Side-chain swaps in an antibody Fv directed at a KTSC domain protein

Target, a KTSC domain-containing protein from Nocardiaceae: MNLIPIPQSTNVLAAGYEPTTSTLVVEFHKNRRYSYADVPIALFHELTDGHPHPWTRTGPRIKAHVATPIH

Starting antibody Fv: VH: EVQLVESGGGLVQPKGSLKLSCAASGFTFSDYYMNWVRQAPGKGLEWVARIFNKKLNYATYYADSVKDRFTISRDDSQSMLYLQMNNLKTEDTAMYYCVRDNYDFGRGGYPIYLAYWGQGTLVTVSA VL: DIQMTQSTSSLSASLGDRVTISCRASQDISKYLNWYQQKPDGTVKVLIYYASNLDSGVPSRFSGSGSGTDYSLTISNLEQEDIATYFCQQFYGFRLTFGGGTKLEIK

Structure prediction before any mutation:
């Protein structure tokens, strides 16, 4: 999975999306990654669209999905 | 400037086939999602198919009305979008537009919408 | 698929009127909805993105609102150039769908 850098975020380094499984992967600082199940692709696009404060804007909605820590 | 030029439309009989092409210029084609949208005469807009870019593994999605009959594809080296249309039906008669999404993964900060439309190519399916 | 319903297929209004065009989604689409204008010559442009944001260069008499399943486009102070067909379009999922369109005529 290719992760897209999110340089305007203080909390998120990068995010990726797998369309066949609707799985969002978010990479946080300190090598923390989470997968989120059944995330609509529109939410991945909103997280990665370049607007300021991307995690503040999208994080509560993303965290409503089942999360699994990954490495 | 962004340009999208469709070609390959024409008159075809039911159960026939056509392949539409769209030549793109004025932008880095490989960075963008691409779509086909159609409009039957006197009717509304209907999204037909989307192909994502390499970052999303060139995933493809189709409207139910064309699934298993149409195939969207792209050639990033030639900046070309294609639509292979098989088993054509009279209800496929429409103007077909090549359409680029505005989404660029944050480089321009643009929201996702169908921003750039070609002039269209007419497909007529008639006995 | 997410069905988008514009229950009004055509509207007639007078210059200067305020008009509201409705759009309903078959499920919650979380404001992932755009509004497009198609002029009589067939050209299409976006007016409103993400339910309520005005695209660059679009007159401020256009506005969008809504959440969940129910969305609307409002045109204040109608002008002659607003003769067009208006489409809502969801981008919540992988498969995009348009509403059936609402044709606006000036009487």

The site centres on the target helix running from I41 to T48, along with Y17 on a strand and nearby loop residues such as I4, P19 and D49. Antibody residues are marked heavy or light and numbered sequentially along each chain; unmarked residues belong to the target. All structures and binding changes are computed from predicted interfaces rather than measured. Each variant is built on and compared with the parent, the best design up to that point.

1. Judged against the parent, heavy L56W with light G93V is predicted to confer diminished binding. In the parent, heavy L56 in CDR-H2 packs against Y17 and P19, while light G93 in CDR-L3 grazes I41. Both swaps add bulk and may crowd the interface, but the variant cannot be placed reliably on the target.

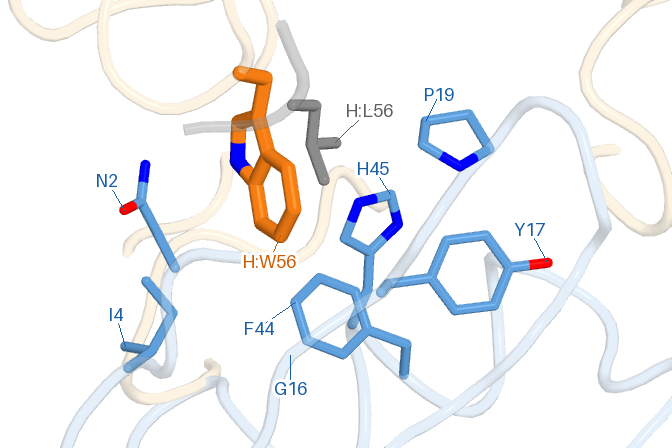
Heavy L56W, overlaid on the parent's pose near Y17 and P19, with the old side chain gray, the new one orange and target residues blue. These views use one predicted model apiece and draw its polar contacts as dashes; the text counts only contacts that most of the models share.

2. Against the parent, heavy G106F with light F94D likely loses on predicted binding. Heavy G106 in CDR-H3 forms a backbone hydrogen bond with T48, and light F94 in CDR-L3 lies against Y17, P19 and I41. The variant's placement is uncertain; either the added ring or a charge beside that largely nonpolar patch could be responsible.

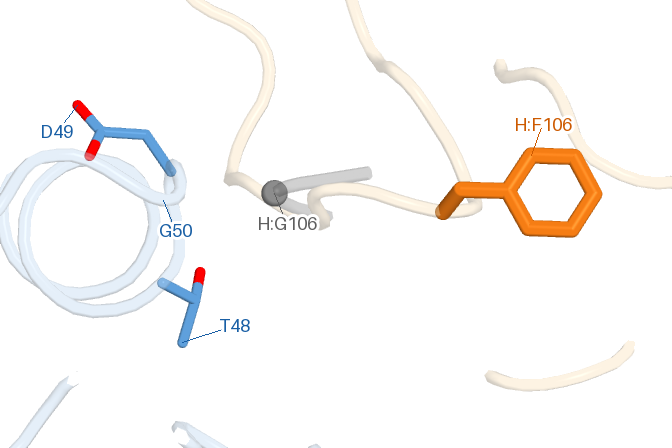
Heavy G106F, overlaid on the parent's pose beside T48, D49 and G50.

3. If heavy Y33F and heavy N57G were made, binding would be expected to suffer. Heavy Y33 in CDR-H1 both packs against H45 and hydrogen-bonds to it, whereas heavy N57 only brushes E18. Phenylalanine lacks the tyrosine hydroxyl and glycine may loosen CDR-H2, but no dependable complex emerges to distinguish these explanations.

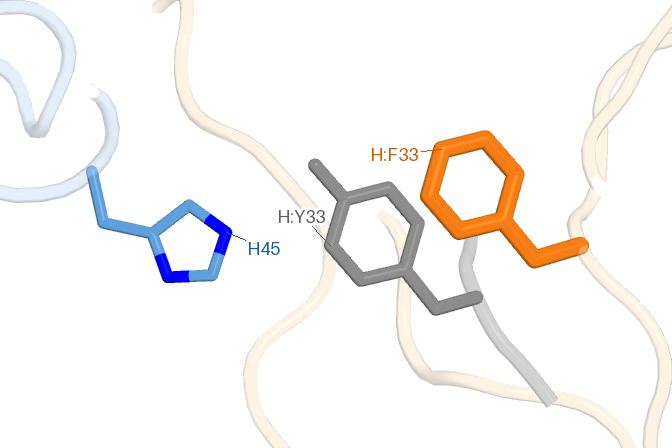
Heavy Y33F beside H45.

4. Heavy L56G with heavy G106A confers weaker predicted binding than the parent. The first swap removes the side chain covering Y17 and P19, and the second adds a methyl where the backbone meets T48. Lost packing is a plausible cause, although the binding mode is unresolved and neither swap is isolated.

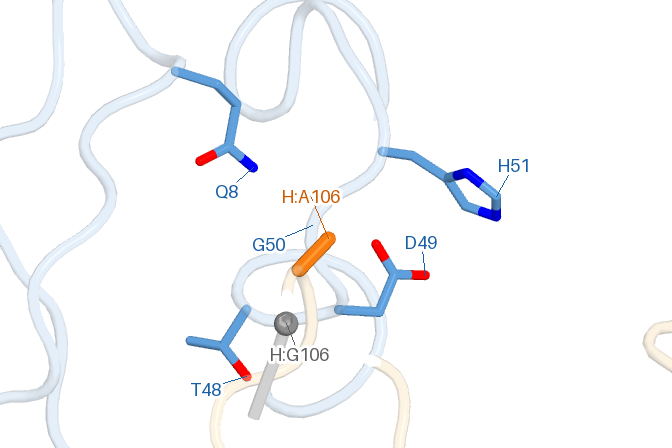
Heavy G106A, overlaid on the parent's pose near T48, D49 and H51.

5. Heavy G106H alone likely loses to the parent on computed binding. No reliable pose results. The imidazole ring may be hard to accommodate where CDR-H3 approaches T48 closely enough for a backbone hydrogen bond.

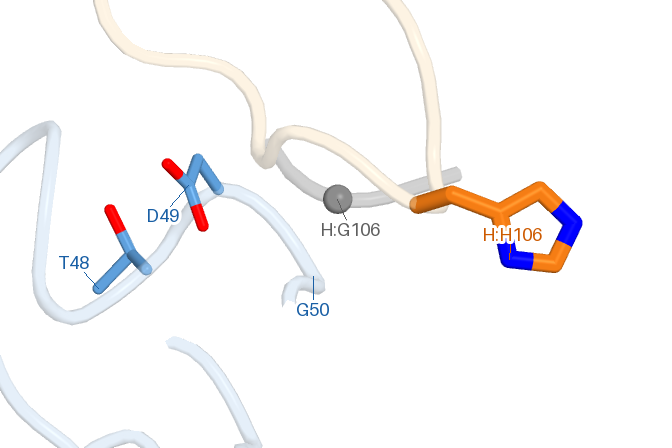
Heavy G106H, overlaid on the parent's pose beside T48, D49 and G50.

6. If heavy A59I were made, predicted binding would probably be compromised. The alanine methyl in CDR-H2 rests against P19. The variant's contacts are uncertain, but the result suggests too little room there for isoleucine.

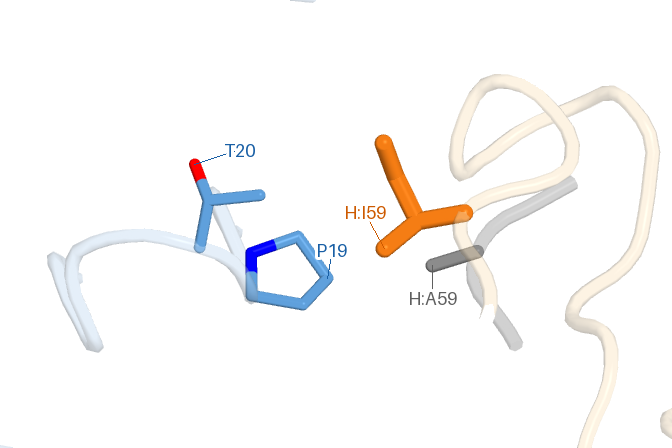
Heavy A59I beside P19 and T20.

7. Judged against the parent, heavy F52L is predicted to diminish binding. Heavy F52 in CDR-H2 packs against I41, and the leucine variant finds no well-defined position on the target. Since both residues are hydrophobic, the ring's shape or reach probably matters.

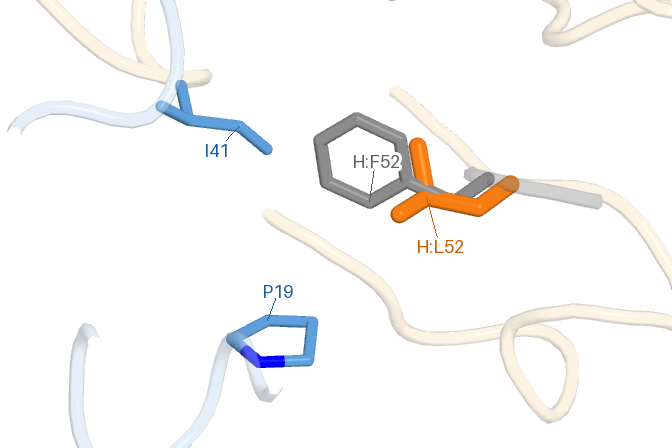
Heavy F52L, overlaid on the parent's pose near P19 and I41.

8. Against the parent, heavy Y103F with heavy G108A likely wins on predicted binding, by a wide margin. At heavy position 103 in CDR-H3, phenylalanine keeps the packing against H45 and D49 but gives up the tyrosine's hydrogen bonds to H45 and T48. Heavy A108, replacing a glycine with no steady contact, packs against H51 and forms a backbone hydrogen bond with D49. Heavy F105 also gains packing on T48, and the backbones of heavy K54 and K55 bond to N2. The loops may seat better overall, though neither swap can be credited separately. This variant becomes the parent.

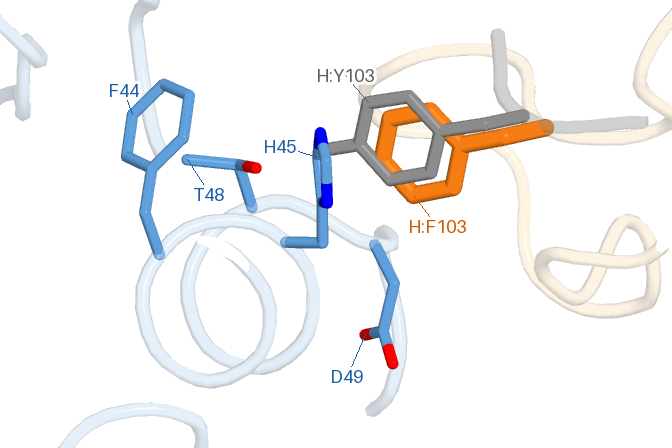
Heavy Y103F among F44, H45, T48 and D49.

9. If heavy R107S were made, binding would be expected to fall sharply. In the parent, heavy R107 in CDR-H3 hydrogen-bonds to D49 backbone to backbone, which serine could also do, so the contacts do not explain the loss. Arginine's charge may help near the acidic D49, but the variant has no trustworthy pose.

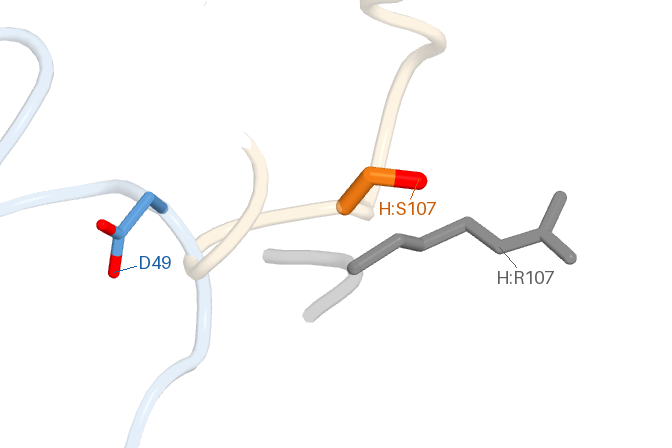
Heavy R107S, overlaid on the parent's pose beside D49.

10. Heavy F52H confers much weaker predicted binding than the parent. The variant cannot be positioned with confidence. Histidine retains a flat ring, but a smaller and more polar one that presumably suits the hydrocarbon side chain of I41 poorly.

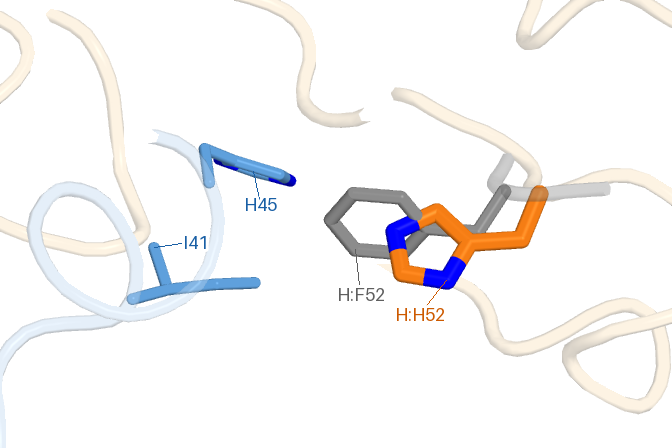
Heavy F52H, overlaid on the parent's pose near I41 and H45.

11. Against the parent, light F94S likely wins on modelled binding. The phenylalanine packs against Y17, P19 and I41, whereas serine only skims the last two. In exchange, light Y92 gains a backbone hydrogen bond with A42 and heavy L56 packs against Y17, although the bond from heavy R107 to D49 is lost. A small, neutral residue may let CDR-L3 settle closer to the helix. The swap is carried forward.

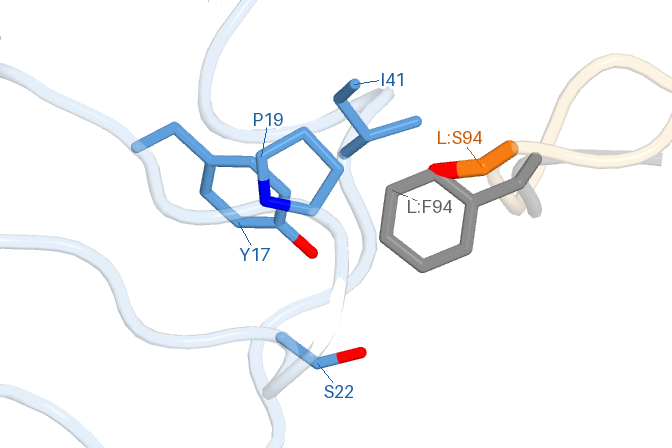
Light F94S near Y17, P19 and I41.

12. If heavy D104T and heavy I112D were made, predicted binding would probably be improved. Both lie in CDR-H3, where heavy position 104 has no steady target contact before or after. Heavy D112 keeps the isoleucine's packing against H45 and adds a hydrogen bond, a natural pairing of carboxylate and imidazole. Heavy R107 regains its bond to D49 and light Y32 picks up L43, while heavy A59 loses its packing on P19. The bond to H45 may contribute, but the swaps are not tested apart. Both enter the parent.

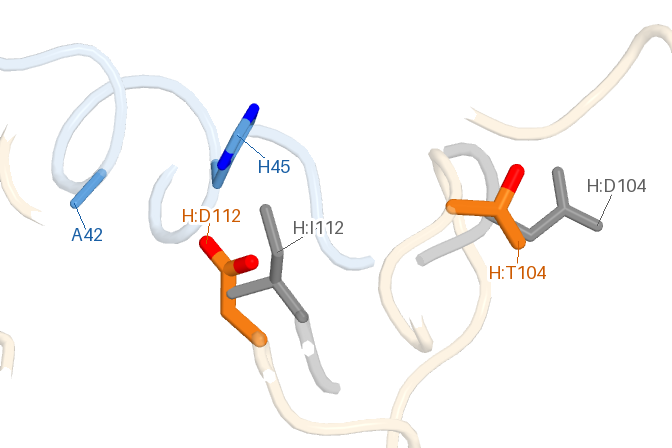
Heavy I112D and heavy D104T, shown with A42 and H45.

13. Judged against the parent, heavy Y33L with light Y92T is predicted to confer greatly diminished binding. Light T92 in CDR-L3 preserves the packing on P40 and the backbone hydrogen bonds with I41 and A42. Heavy L33, however, loses the hydrogen bond to H45 and scarcely reaches it, although heavy F105 now packs there. The contacts point toward the heavy-chain swap without isolating it.

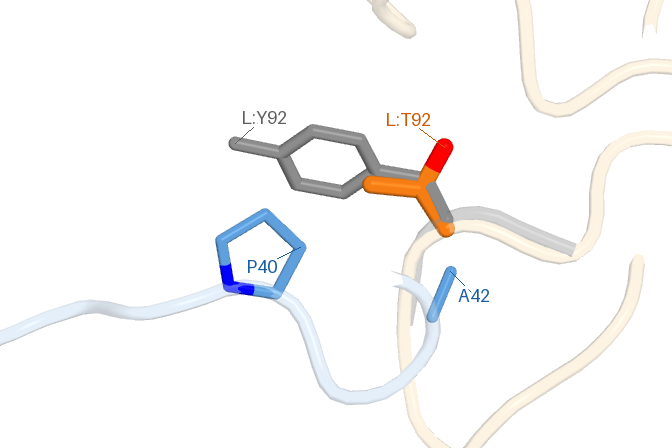
Light Y92T beside P40 and A42.

14. Against the parent, heavy F52W likely loses on predicted binding. The indole extends the phenylalanine's packing on P19 and I41 to Y17, and heavy L56 and light S94 gain contacts with I4 and P19, respectively. However, heavy K54 and N57 lose their hydrogen bonds to N2, as does heavy Y61 to the P19 backbone. The larger ring appears to displace its neighbours.

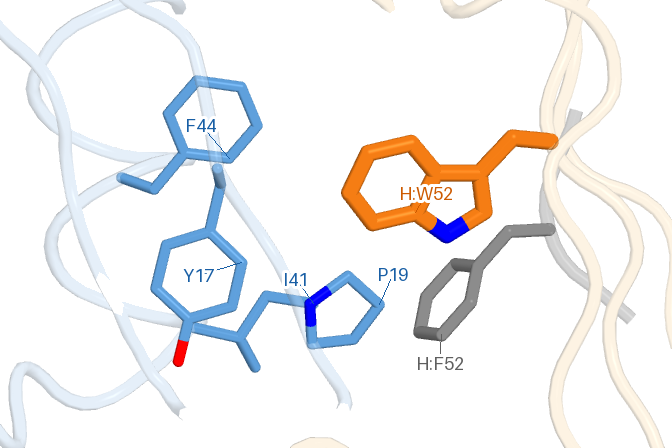
Heavy F52W among Y17, P19, I41 and F44.

15. If heavy A59G and heavy G106T were made, predicted binding would be essentially untouched. Glycine gives up only a marginal contact with P19, and threonine keeps the backbone hydrogen bond with T48. Heavy position 106 thus need not be glycine, at least in this parent. Neither swap is kept.

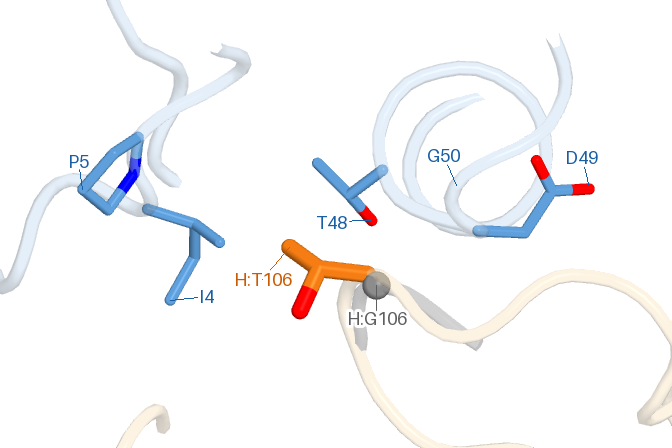
Heavy G106T near T48, D49 and G50.

The best design is variant 12, which carries heavy Y103F, D104T, G108A and I112D and light F94S. It has a confidently modelled interface and far better predicted binding than the starting Fv.

Final sequence: VH: EVQLVESGGGLVQPKGSLKLSCAASGFTFSDYYMNWVRQAPGKGLEWVARIFNKKLNYATYYADSVKDRFTISRDDSQSMLYLQMNNLKTEDTAMYYCVRDNFTFGRAGYPDYLAYWGQGTLVTVSA VL: DIQMTQSTSSLSASLGDRVTISCRASQDISKYLNWYQQKPDGTVKVLIYYASNLDSGVPSRFSGSGSGTDYSLTISNLEQEDIATYFCQQFYGSRLTFGGGTKLEIK

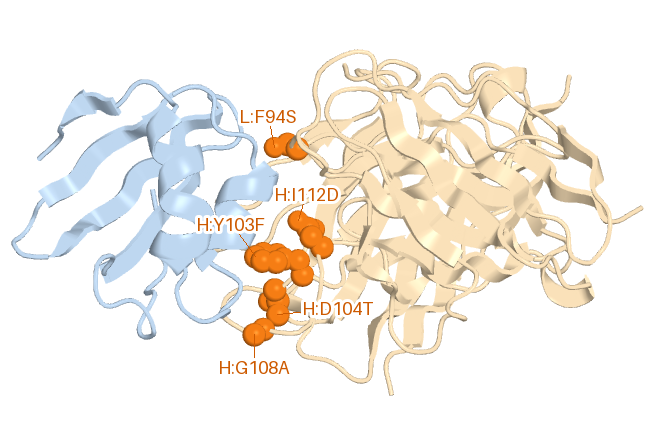
The final complex, with the target pale blue, the antibody pale orange and side chains that differ from the start shown as orange spheres.

For this target, the predictions favor surrounding H45 with tyrosine at heavy 33, phenylalanine at heavy 103 and aspartate at heavy 112, combining packing with hydrogen bonds. Heavy 52 is best left as phenylalanine against P19 and I41, since leucine, histidine and tryptophan all fare worse. Heavy L56 and F105 supply hydrophobic cover for Y17, I4 and F44.

Backbone hydrogen bonds hold the edges: heavy 106 to 108 with T48 and D49, heavy K54 and K55 with N2, and light Y92 with I41 and A42. The favored side chains along that CDR-H3 stretch are glycine or threonine at heavy 106, arginine at 107 and alanine at 108. Light Y32 hydrogen-bonds to E46 and R61, though it is never varied. The predictions also favor a small, neutral residue at light 94, and argue against bulk at heavy 59, rings at heavy 106 and trading surrounding hydrogen bonds for extra packing at heavy 52.